# Nanobody mutations against a molybdopterin synthase subunit

The target was the molybdopterin synthase sulfur carrier subunit from Alcanivoracaceae.

Target sequence: MIEIRFFAALRERVGCDSLTVTAPQGTDTVTALVAWLEEDNPAVARALEATPHYMVAVNEVLSQEQTAIRDGDVVALFPPVTGG

Starting nanobody, numbered sequentially along the chain: EVQLVESGGRLVRTGGSLRLSCAASGRTSSLDIMGWFRQAPGKEREVVAAIILEGGATWHADFVKGRFTISRDNAKNTVYLQMNSLKPEDTAVYYCAAARAYSLEEEDFHYWGQGTQVTVSS

Structure prediction before any mutation:
Amino acid sequence: MIEIRFFAALRERVGCDSLTVTAPQGTDTVTALVAWLEEDNPAVARALEATPHYMVAVNEVLSQEQTAIRDGDVVALFPPVTGG
Amino acid sequence: EVQLVESGGRLVRTGGSLRLSCAASGRTSSLDIMGWFRQAPGKEREVVAAIILEGGATWHADFVKGRFTISRDNAKNTVYLQMNSLKPEDTAVYYCAAARAYSLEEEDFHYWGQGTQVTVSS
């Protein structure tokens, strides 16, 4: 089970604060998790399409999209600041 | 607006510890990230650590991992930098900074304190 948390504008666009998912085998990076979630959840797909260059944390540590994840991790997504 | 006031910088011996504080006041509810930067003599200012105010996710530069820890006291609008195992190369002016952005880039931090001097002697 992986918990995914959405912050700021992403929270509003997705329509929830968090999701808990059982990701398929081979979903071992943040990049892979997000790709799978976009296929599985149309609301997330639409929200992320509208939010380029989001920042990522894994277990409250700011991280890169290629960061390894495992069962029990918490992945947080933060939108960039819209200019002006 | 937002004002940031650092405190706690002083002279310490190599191997010693020090805790810096940054008190934020004004319209702080719109801030997304706070962090600590430092500038050593003759060097460019560099990000040391940062904390996302909602949720508390942290980042630490590789040169301080295991030695420095950023933390926050929600009740006081105060961010701390606990500095352990200090080395002479940690000697610098330390600045508290804040942004209305999710970024670690210096140019995105628009609010800055005046700086507090940390000196590590042998």

All structures and binding effects here were computed, not measured.

## 1. T58I+A101G

Binder T58, in CDR2, made backbone-to-backbone hydrogen bonds with target E60 and L62, while A101, in CDR3, rested against target V81. Versus the starting design, this mutant was probably the weaker binder.

It could not be placed reliably on the target. Glycine may have loosened CDR3 and given up the V81 contact, or isoleucine may have disturbed the backbone pairing.

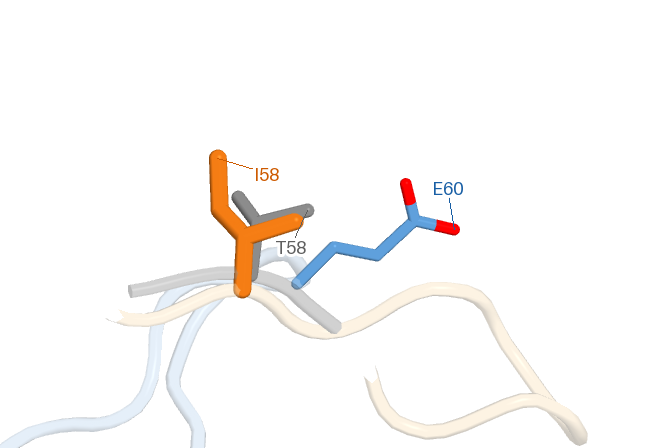
T58I beside target E60, with the old side chain gray, the new one orange and the target blue. Throughout, dashed lines are the polar contacts of just the one model drawn; the description keeps to bonds found in a majority of the models.

## 2. T58I+A101P

The same T58 mutation, beside target E60 and L62, was paired with proline in place of the alanine touching target V81. With both applied, binding was presumably much reduced.

No dependable pose emerged. Only position 101 differed from the previous mutant, so proline, which restricts the backbone and lacks an amide hydrogen, seemed to suit this loop even less than glycine.

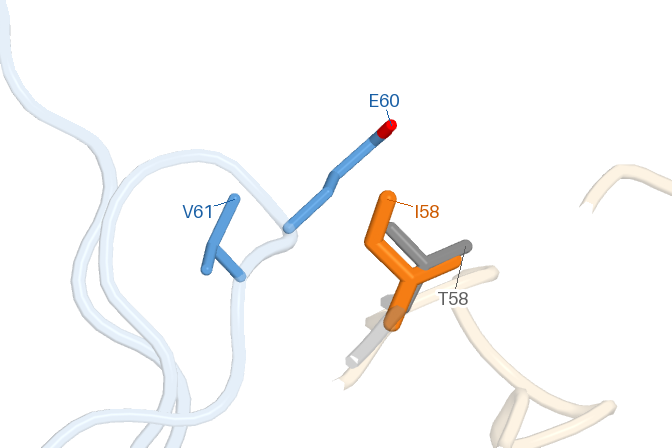
T58I with target E60 and V61.

## 3. R100K+Y102N

In CDR3, R100 had no lasting target contact, whereas Y102 lay against target M55, F78 and P79. The pair of mutations appeared to compromise predicted binding.

The new contacts were uncertain. Lysine kept the positive charge, so the likelier cause was trading an aromatic ring for a short polar amide on a hydrophobic patch.

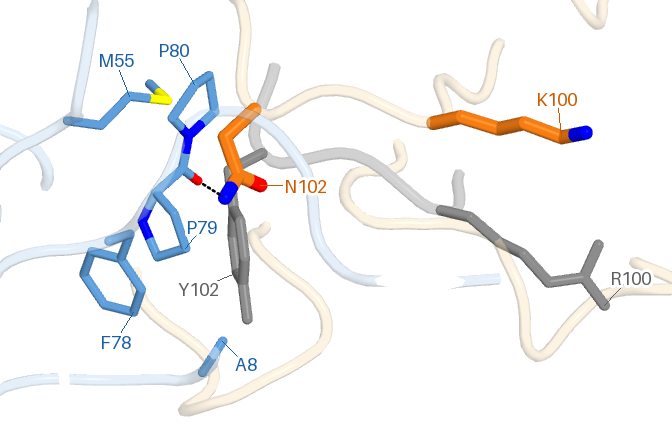
Y102N and R100K with target A8, M55, F78, P79 and P80.

## 4. L104I

Binder L104, in CDR3, only grazed target M55. The mutant was predicted to bind about as well as the working design, still the starting sequence, and was not kept.

I104 made no persistent contact. Swapping similarly sized hydrophobic residues at the interface edge probably changed little.

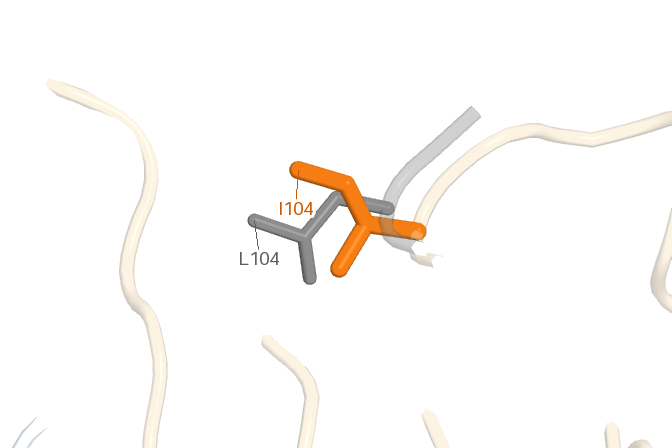
L104I, with no target residue close enough to draw.

## 5. L104Y

The same leucine, at the fringe of target M55, became tyrosine. With L104Y applied, binding was presumably reduced.

The complex had no reliable arrangement. Since isoleucine had been tolerated, the larger ring or its hydroxyl may have been hard to accommodate.

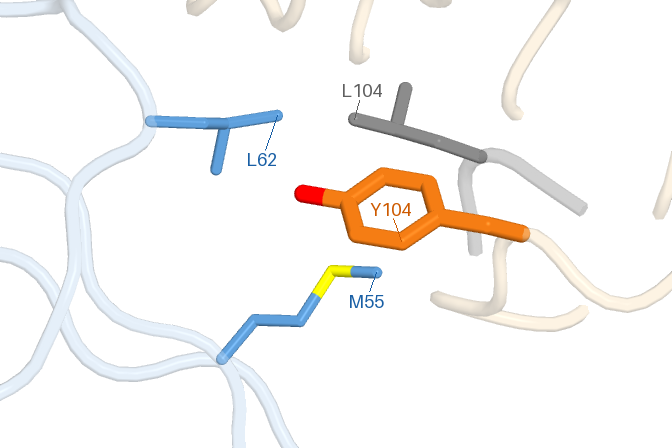
L104Y with target M55 and L62.

## 6. A57V

Binder A57, in CDR2, sat against target E60 and L62. Valine here appeared to compromise modelled binding severely.

No trustworthy pose was found. In this sequence background, a branched side chain may have crowded the target loop that paired with neighbouring binder T58.

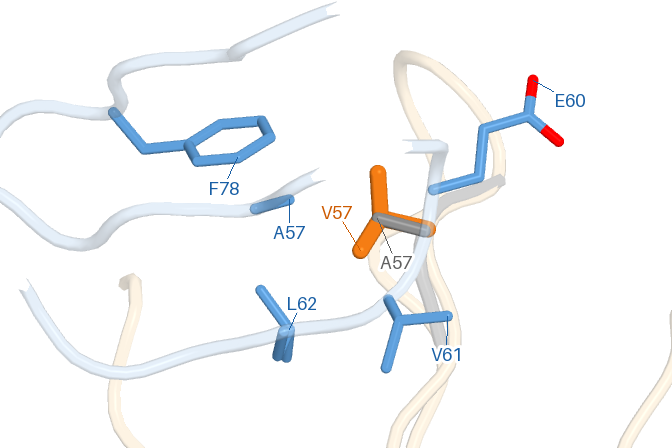
Binder A57V laid onto the earlier design's pose, with target A57, E60, V61, L62 and F78.

## 7. E54K+G56P

In CDR2, E54 touched target F7 and formed a salt bridge with R11 on a target helix, while G56 brushed target E60. Versus the working design, this mutant was probably a far weaker binder.

Its placement was unresolved. Lysine would put a positive charge opposite R11, and proline could distort the CDR2 turn, so either might have been responsible.

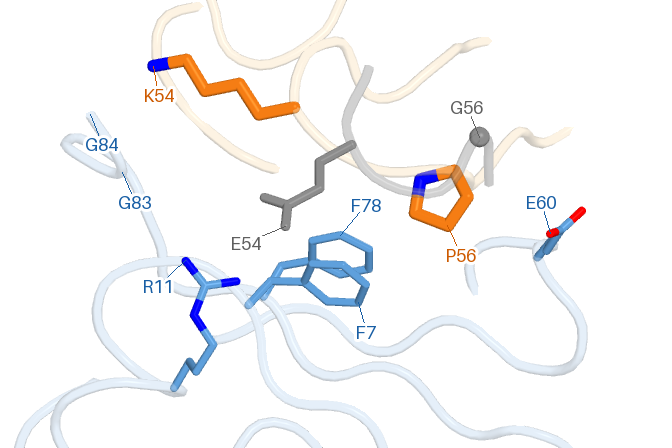
E54K and G56P with target F7, R11, E60, F78, G83 and G84.

## 8. A57Q+Y102M

Binder A57 met target E60 and L62, and binder Y102 covered target M55, F78 and P79. With both mutated, binding was presumably greatly reduced.

The new interface could not be defined. Glutamine may have been too long for its site, and flexible methionine may have been a poor substitute for a flat ring.

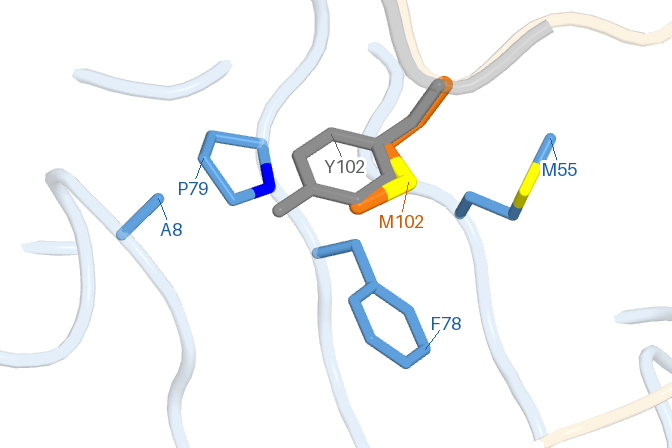
Y102M laid onto the earlier design's pose, with target A8, M55, F78 and P79.

## 9. G55A

Binder G55, in CDR2, made only glancing contact with target E60. G55A appeared to boost predicted binding, and the mutant became the working design.

A55 settled against F7 and F78, both on target strands. Its methyl group probably added hydrophobic packing against these rings and may also have steadied the turn.

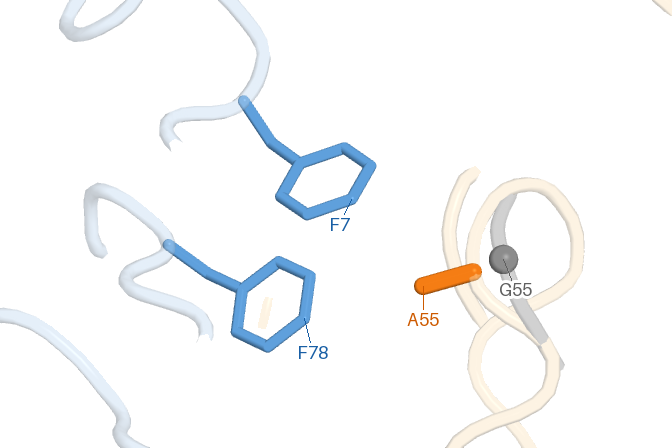
G55A with target F7 and F78.

## 10. D32L+G56N

Binder D32, in CDR1, touched and hydrogen-bonded to target T82, while binder G56 skimmed target E60. The mutant was predicted to be about as good a binder as the working design and was set aside.

L32 had no stable contact, and N56 still only skimmed E60. Binder A57 lost target L62, and binder Y102 lost a backbone hydrogen bond with target P80. The contacts did not explain why these losses were tolerated.

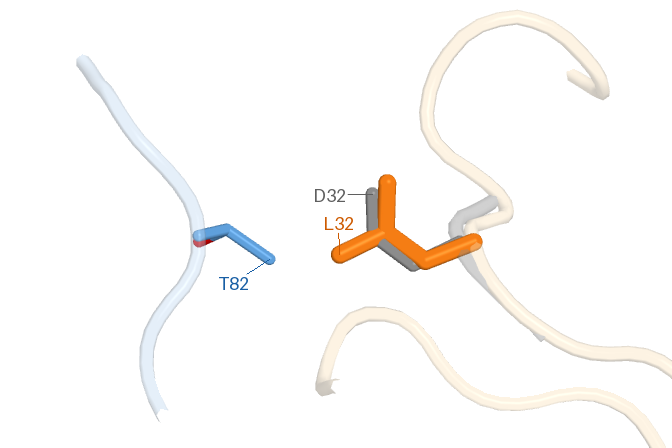
D32L with target T82.

## 11. I52Y+E54A

In CDR2, I52 pressed against target L62 and F78, and E54 engaged target F7 and R11. With I52Y+E54A applied, binding was presumably sharply reduced.

No convincing pose resulted. Tyrosine may have overfilled the space beside F78, and alanine could not form the salt bridge, but the effects were not separated.

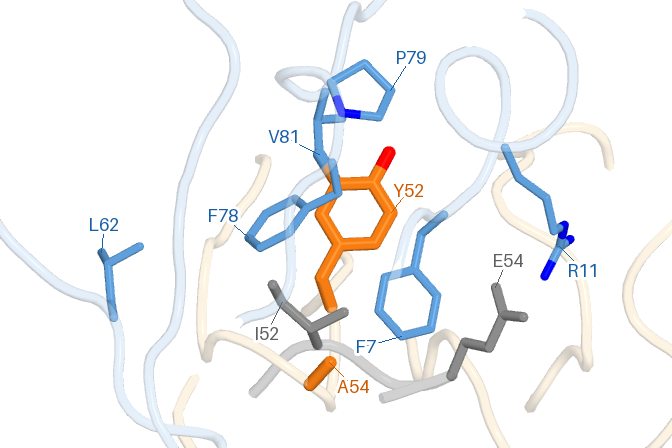
I52Y and E54A with target F7, R11, L62, F78, P79 and V81.

## 12. I33M+A57V

Binder I33, in CDR1, had no regular target contact, and binder A57 lay against target E60 and L62. Together, the mutations appeared to boost modelled binding, and both entered the working design.

The pose shifted. M33 made no steady contact, while V57 met target A57, E60 and F78. Binder Y102 gained target A8 and V81, plus a backbone hydrogen bond with T82. Binder D32, I52 and A55 lost their packing against target T82, L62 and F78, respectively.

A57V alone had fared much worse, so G55A, I33M or both may have allowed an arrangement with room for valine.

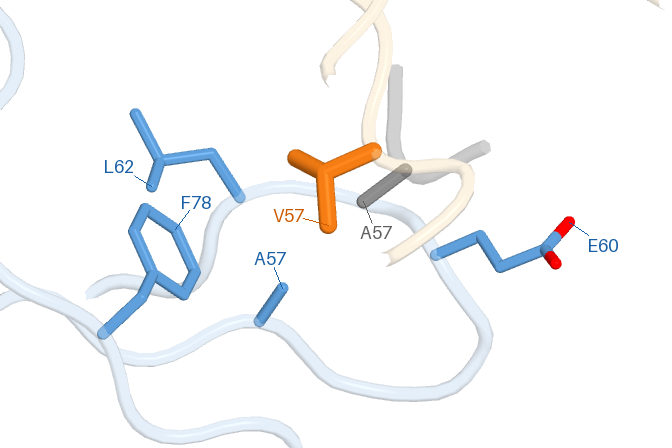
Binder A57V with target A57, E60, L62 and F78.

## 13. S29F+H110D

Neither S29 in CDR1 nor H110 in CDR3 touched the target consistently. Versus the working design, this mutant was probably the stronger binder, and both mutations were carried forward.

F29 and D110 also lacked lasting contacts, but binder L104 now reached target V81. An indirect effect on loop shape was plausible, though neither mutation could be credited alone.

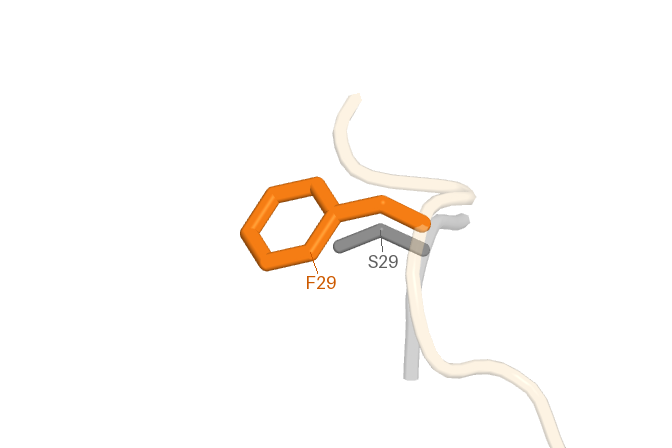
S29F, with no target residue near enough to show.

## 14. E54R+S103T

Binder E54 lay against target F7 and paired with R11, while S103, in CDR3, lightly touched target V81 and T82. With these mutations applied, binding was presumably much reduced.

The pose was uncertain. Arginine could repel R11, and every mutant lacking E54 had fared far worse, although each also carried another mutation.

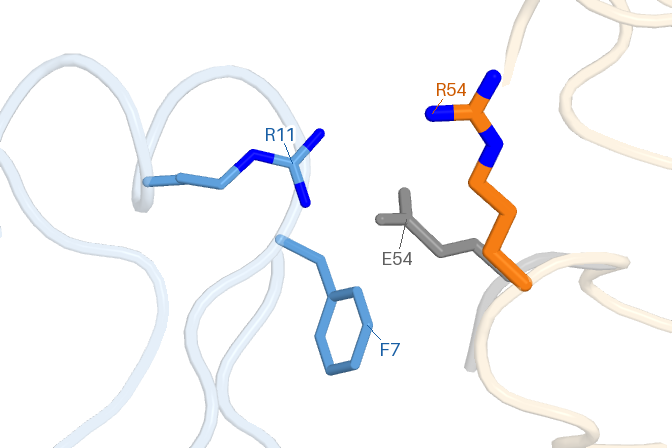
E54R laid onto the earlier design's pose, with target F7 and R11.

## 15. A55V+V57I

In the working design, A55 touched target F7, and V57 touched target A57, E60, L62 and F78. Enlarging both appeared to compromise predicted binding.

V55 reached target F7 and F78. I57 kept target A57, E60 and L62 but exchanged F78 for V61. The extra bulk may have seated CDR2 less comfortably, suggesting a size limit at one or both positions.

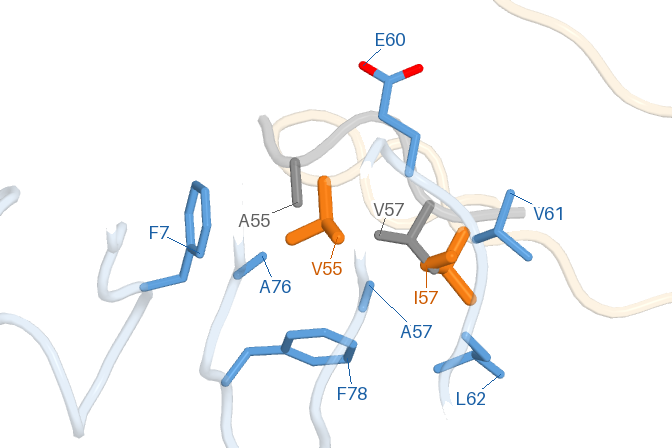
V57I and A55V with target F7, A57, E60, V61, L62, A76 and F78.

## 16. W59N+Y102I

Binder W59, in CDR2, covered target L62 and V81. Binder Y102 contacted target A8, F78, P79 and V81, and its backbone bonded to that of T82. Versus the working design, this mutant was probably a far weaker binder.

It found no well-defined position. Removing both aromatic side chains likely stripped away much of the hydrophobic packing.

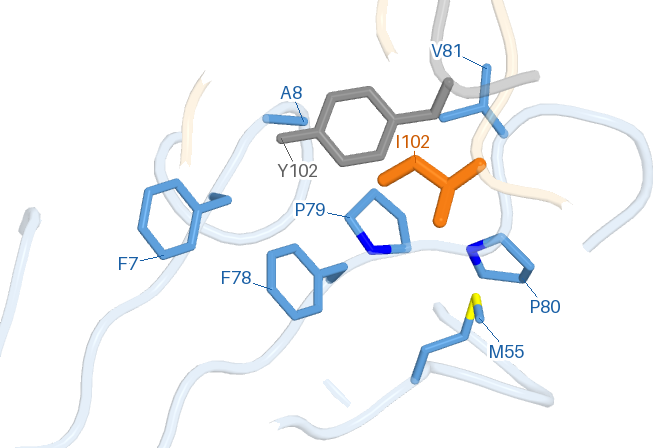
Y102I with target F7, A8, M55, F78, P79, P80 and V81.

## 17. Y102L

Binder Y102, set against target A8, F78, P79 and V81 and backbone-bonded to T82, was mutated alone. With Y102L applied, binding was presumably greatly reduced.

L102 kept all those contacts. Elsewhere, the salt bridge with target R11 passed from binder E54 to D32, binder V57 lost target E60, and binder E105 lost target T82. Leucine apparently reached the same neighbours without filling the site as the ring had, which may have unsettled the wider interface.

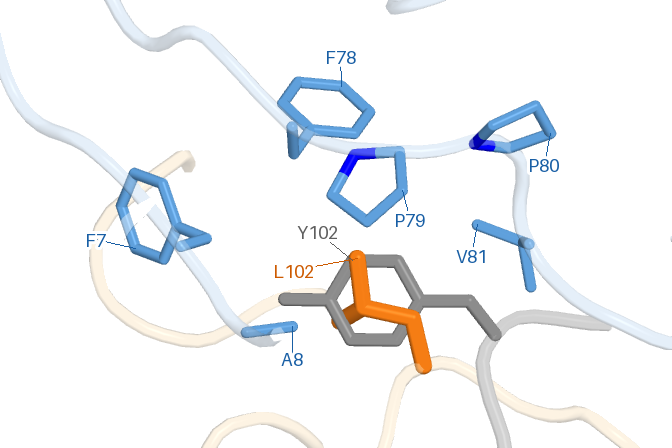
Y102L with target F7, A8, F78, P79, P80 and V81.

## The final design and what the predictions favored

Mutant 13 was the best design, carrying S29F+I33M+G55A+A57V+H110D. It was predicted to bind far better than the start, with moderate confidence in the modelled interface.

Final sequence: EVQLVESGGRLVRTGGSLRLSCAASGRTFSLDMMGWFRQAPGKEREVVAAIILEAGVTWHADFVKGRFTISRDNAKNTVYLQMNSLKPEDTAVYYCAAARAYSLEEEDFDYWGQGTQVTVSS

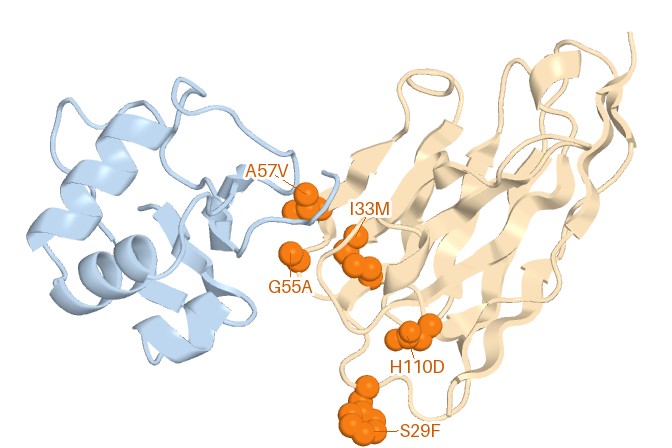
The final complex, with the target pale blue, the binder pale orange and side chains that differ from the start as orange spheres.

The predictions favored a largely hydrophobic interface carried by CDR2 and CDR3. In CDR2, that meant aliphatic I52 against target F78, acidic E54 opposite target R11, and aromatic W59 over target L62 and V81. Small hydrophobic residues suited binder positions 55 and 57: alanine beside target F7, and valine between target E60 and F78, though valine was favored only alongside I33M and G55A.

In CDR3, the clearest preference was for the ring of Y102 against target A8, F78, P79 and V81. Aliphatic L104 and the adjacent E105 lay along the target's C-terminal tail, with the backbones of Y102 and L104 bonding to target T82.

The predictions argued against nonaromatic replacements at binder position 102, tyrosine at 104 and proline at 101. On the less direct evidence of paired mutations, they also disfavored losing the negative charge at 54, adding bulk at 52, and growing 55 and 57 beyond alanine and valine.